Client: The target is a STAS/SEC14 domain-containing protein from Pseudomonadota.

Target sequence: MHGDLELTVDYDADVPCVVMIWKGYATSAAFRDGNGRVLAEITERRASKLLGDVTDFVLIGAEDQAWLNEVWIPRAMHAGLRKVALVQPTFYFNRVAIDGVAQKLDRERLQLGFSDNLDAAKDWLKG

Starting minibinder: SKELRDFLRDYKKNIRAMKKLARRLPRLKREIREARRRVRENARTGTGEEAEAARQDLRDLIQDYKETAKLIREMIAIIPKPLRKQVKKLLAQ

All structures and outcomes here are computed predictions, with no measurements behind them.

Client: With the starting design as our template, should E3→D and I79→T be avoided?

Consultant: No, together they boost predicted binding, and this variant becomes the template. In the binder's first helix, position 3 grazes target Y92 with either acid. Loop residue I79 rests against target F93, which the smaller, more polar threonine hardly reaches. The contacts don't explain the gain, and neither substitution can take sole credit.

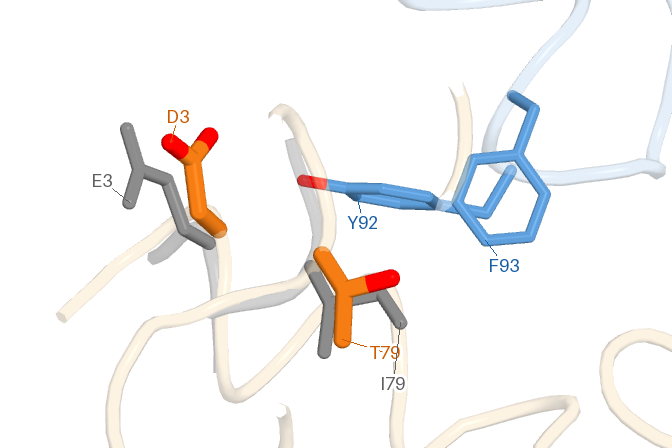
I79→T and E3→D near target Y92 and F93, with old side chains gray, new ones orange and target residues blue. Only one of the repeated predictions is pictured each time, with dashes for its possible hydrogen bonds; the text counts only contacts that most of the models share.

Client: Do K12→P, D57→E and E67→D undermine what the template does well?

Consultant: No, they are predicted to build on it, and all three carry forward. Binder positions 12 and 57 have no lasting target contact. Shortening E67, in the third helix, gives up a hydrogen bond to the backbone of target S28. Elsewhere, binder K13 gains a salt bridge to target D56 and binder A17 meets target V58, so a subtle reseating may be responsible.

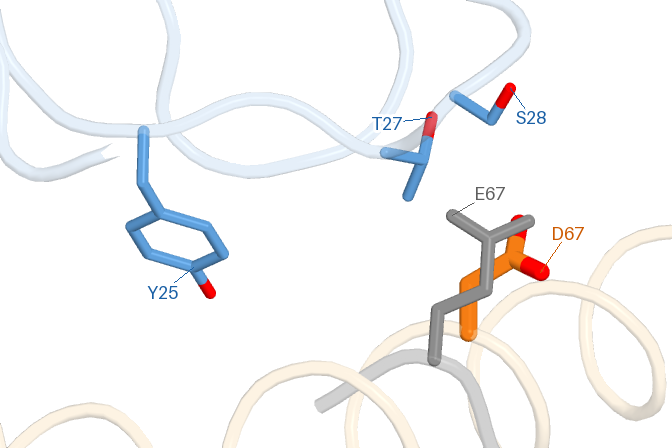
E67→D beside target Y25, T27 and S28.

Client: Would swapping the template for the D10→E, M18→V and E74→L variant improve our hit?

Consultant: No, it is modelled as a lateral change, so the template stays. Binder position 10 loses its salt bridge to target R95, while valine at 18 still reaches target F93. Leucine at 74 trades a hydrogen bond to the backbone of target A62 for packing against target L59 and G61. Nonpolar gains may offset polar losses.

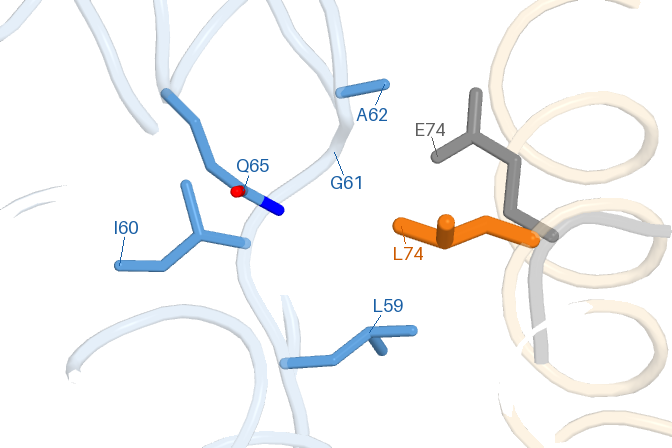
E74→L near target L59, G61 and A62.

Client: D10→E, R24→Y and D67→V would impair recognition of the target. True?

Consultant: True, predicted recognition suffers badly. Binder position 10 again loses its salt bridge to target R95. Tyrosine at 24 hydrogen-bonds to the backbone of target M1 and G3, replacing arginine's bond to target Y25, and valine at 67 lies against target S28. Binder A17 also loses its packing with target F91. No single substitution can be blamed.

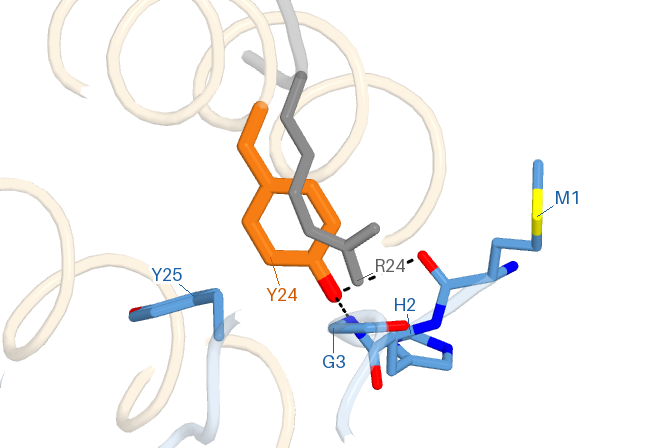
R24→Y near target M1, G3 and Y25.

Client: Is R9→D expected to strengthen binding?

Consultant: No, predicted binding stays about the same, and the template keeps R9. That first-helix arginine sits near the like charge of target R95. Aspartate removes this pairing but forms no stable contact of its own, which suggests the repulsion costs little.

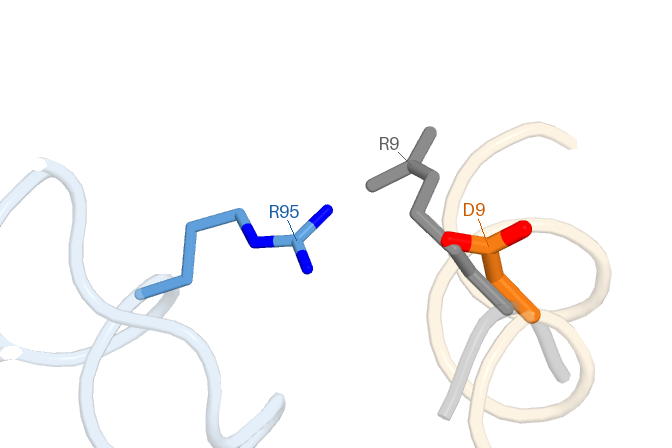
R9→D near target R95.

Client: Which better describes the D3→S, N14→D and D64→N variant: a stronger predicted binder than the template, or a weaker one?

Consultant: A weaker one, as modelled. Binder position 3 lets go of target Y92, and position 64 loses its faint contact with target T27. Aspartate at 14 still hydrogen-bonds to the target backbone, but binder F7 parts from target F93. Placing a charge among aromatic rings may be costly, though this variant doesn't isolate that effect.

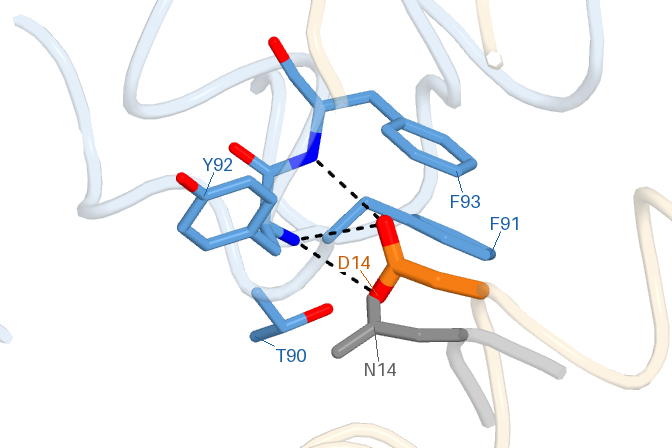
N14→D beside target F91, Y92 and F93.

Client: Should the combination of F7→M, A17→V and M75→F be avoided?

Consultant: Yes, predicted binding drops sharply. In the template, binder F7 lies against target Y92 and F93, binder A17 against target V58 and F91, and binder M75 against target L59 and F93. The variant cannot be placed reliably on the target, so its contacts are unknown. Crowding from the larger side chains at 17 and 75 is only a guess.

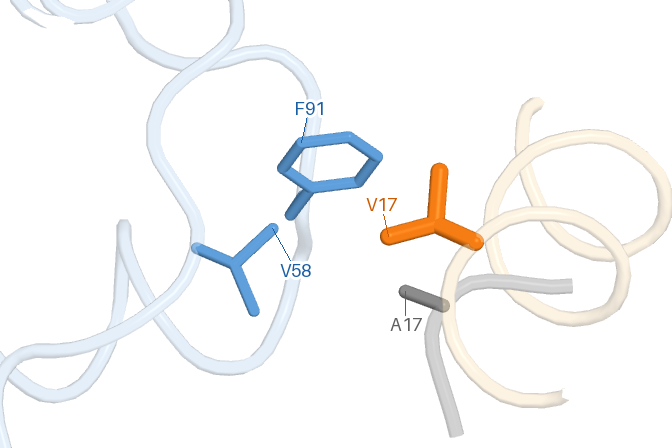
A17→V near target V58 and F91.

Client: Does L71→G undermine the template's hold on the target?

Consultant: Yes, severely, according to the prediction. Binder L71, in the third helix, makes a hydrophobic contact with target L59 that all but vanishes with glycine. Binder R24 also loses its hydrogen bond to target Y25. Glycine probably leaves a gap, and its flexibility may loosen the helix.

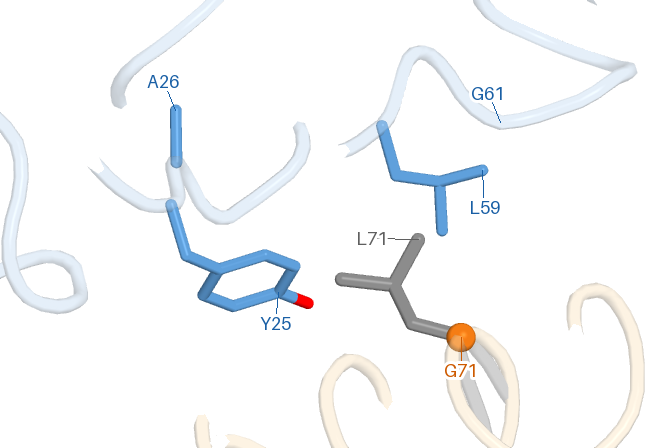
L71→G near target Y25, L59 and G61.

Client: Would moving to the F7→Y and K70→P variant improve our hit?

Consultant: No, it is a predicted setback. Tyrosine at binder position 7 preserves the packing with target Y92 and F93, but proline at 70 removes a salt bridge to target E63. Proline also tends to disrupt helices, making it the likelier cause, although the two effects aren't separated.

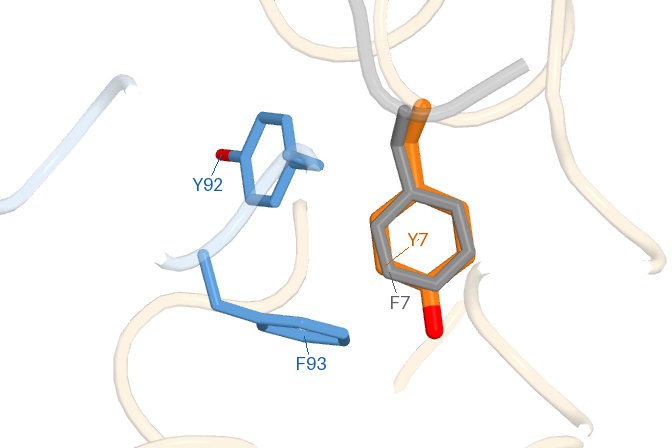
F7→Y beside target Y92 and F93.

Client: K13→L would impair recognition. True?

Consultant: True, modelled recognition is greatly impaired. Binder K13, in the second helix, forms a salt bridge with target D56, hydrogen-bonds to target T90 and lies along target F91. Lysine suits this spot by offering both a hydrocarbon stem and a charged tip. Leucine can make neither polar contact and only brushes the ring.

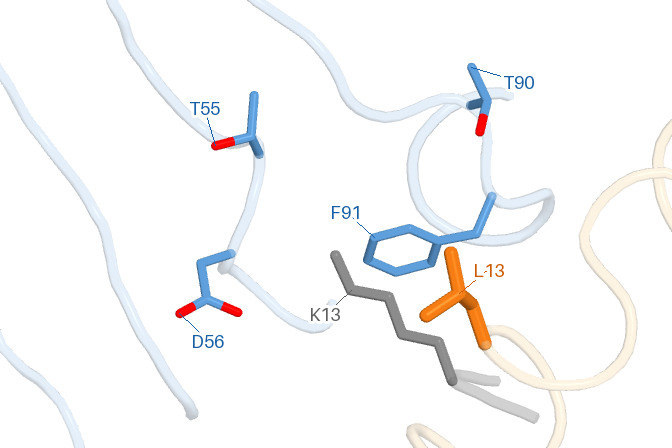
K13→L near target D56, T90 and F91.

Client: Does pairing K2→Q with K13→L strengthen predicted binding?

Consultant: No, it is computed to be far weaker than the template's. Binder position 2 gives up only a glancing contact with target D99. Leucine at 13 does settle against target F91 here, yet the polar contacts are still missing, suggesting that packing alone cannot replace them.

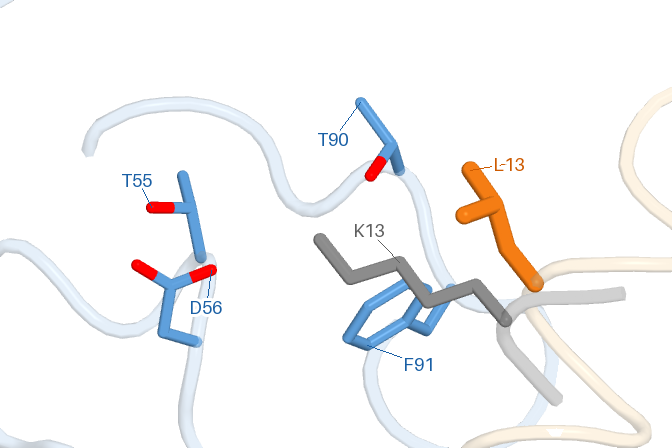
K13→L in the paired variant, near target D56, T90 and F91.

Client: Is the R24→A variant expected to be a stronger binder than the template, or a weaker one?

Consultant: A stronger one, by prediction, and it becomes the template. Binder R24, in the second helix, hydrogen-bonds to target Y25 and leans on it, whereas alanine scarcely reaches it. However, nearby binder K20 now nestles against target D4. Removing a bulky, positive neighbour may let that lysine settle better.

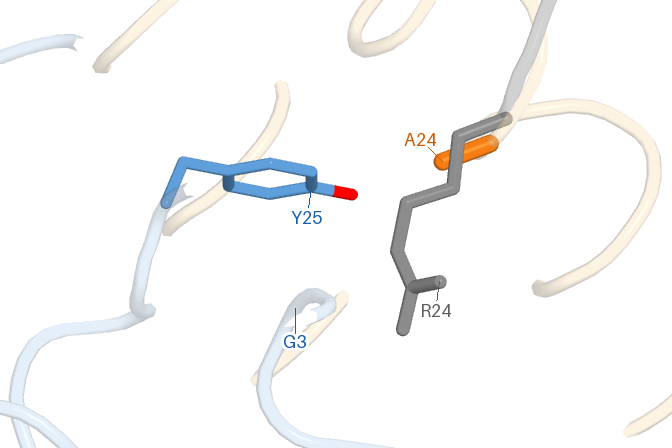
R24→A near target G3 and Y25.

Client: Should we avoid combining K13→R, L71→F and E74→D?

Consultant: Yes, computed binding falls steeply. Arginine at binder position 13 keeps the charge but loses the hydrogen bond to target T90. Aspartate at 74 no longer reaches the backbone of target A62, and binder K20 loses its salt bridge to target D4. Phenylalanine at 71 adds contacts with target Y25 and G61, but whether it helps or harms is unresolved.

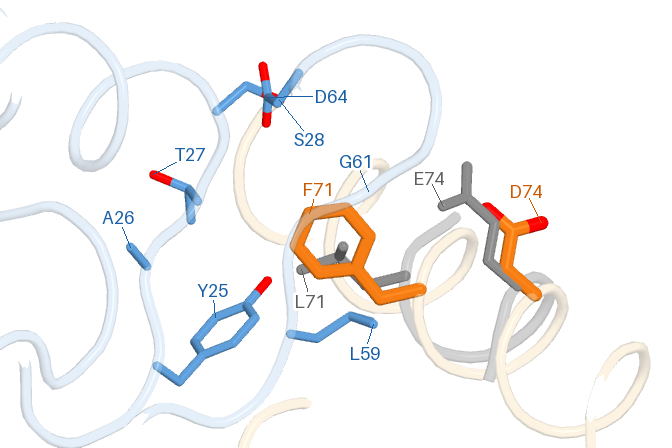
L71→F and E74→D near target Y25, L59 and G61.

Client: Do F7→W and E74→D undermine what the template does well?

Consultant: Yes, the predicted damage is large. Tryptophan still meets target Y92 and F93, and this time aspartate keeps the bond to target A62. The losses lie elsewhere: binder D3 leaves target Y92, and binder K70 loses its salt bridge to target E63. The larger ring or the shorter acid may shift the fit, but the contacts explain the drop only partly.

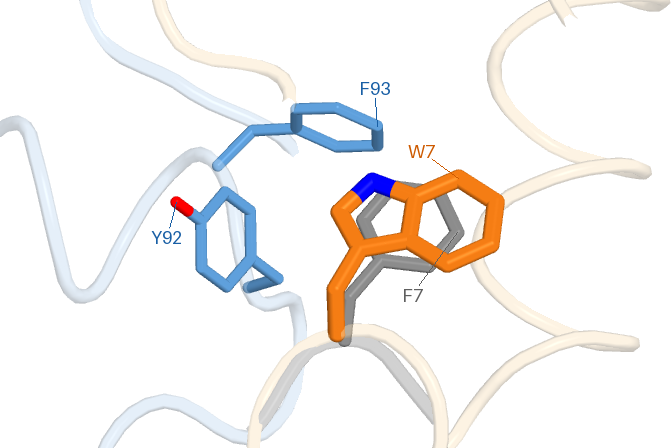
F7→W beside target Y92 and F93.

Client: Would swapping the template for the K13→N variant be an improvement?

Consultant: No, a setback is predicted. Asparagine loses lysine's hydrogen bond to target T90 and only skims target F91. Polarity alone seems insufficient, and with the leucine and arginine variants in mind, this position appears to need lysine's particular reach and tip.

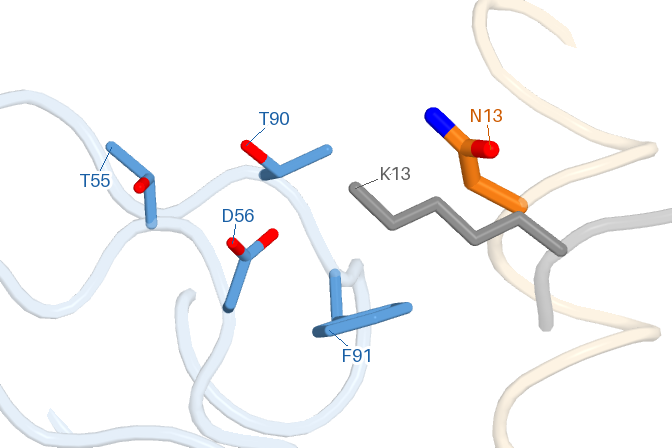
K13→N near target D56, T90 and F91.

Client: N14→V would impair recognition. True?

Consultant: True, and by a wide margin in the prediction. Binder N14 hydrogen-bonds to the backbone of target Y92. Valine touches target F91 and F93, but its side chain cannot make that bond, and neighbouring binder K13 loses its own to target T90. Binder D10 picks up a bond to the target Y92 backbone, apparently without compensating.

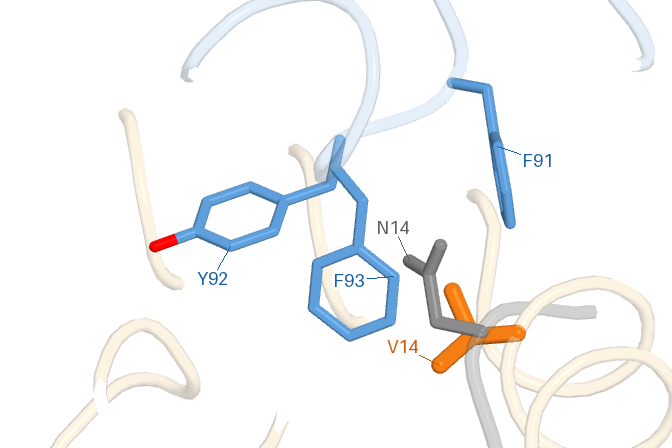
N14→V beside target F91, Y92 and F93.

Client: Which design comes out best overall?

Consultant: The one carrying E3→D, K12→P, R24→A, D57→E, E67→D and I79→T. It is predicted to bind far better than the starting design, with a confidently modelled interface.

Final sequence: SKDLRDFLRDYPKNIRAMKKLARALPRLKREIREARRRVRENARTGTGEEAEAARQELRDLIQDYKDTAKLIREMIAITPKPLRKQVKKLLAQ

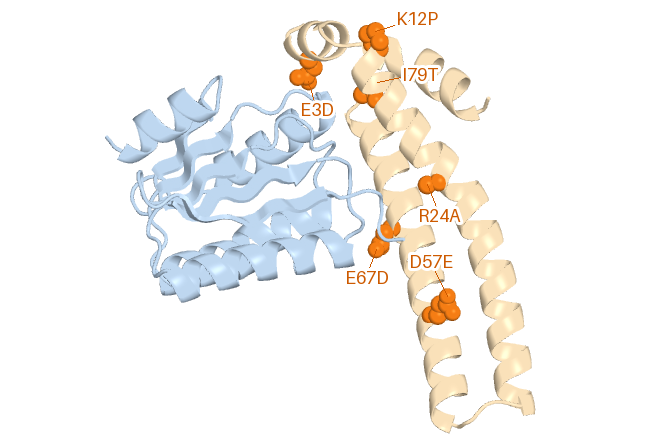
The whole final complex, with the target pale blue, the binder pale orange and side chains that differ from the start as orange spheres.

Client: What does this target want from a binder?

Consultant: The predictions favor covering the target's aromatic F91, Y92 and F93 with nonpolar side chains, here binder F7, A17, M18, M75, I78 and P80. Within that patch they favor two polar anchors: lysine at 13 for target T90, and asparagine at 14 for the backbone of target Y92. Leucine at 71 covers target L59. Single substitutions make 13, 14 and 71 the best-supported positions to preserve.

At the edge, the predictions favor a small residue at binder position 24, with binder K20 meeting target D4. Binder K70 pairs with target E63 and binder E74 bonds to the backbone of target A62, though the evidence for both comes from combined substitutions, and one variant loses E74 at no net cost.

The predictions argue against replacing either anchor or cutting L71 down to glycine and, less certainly, against proline at 70, aspartate at 74 or replacing F7.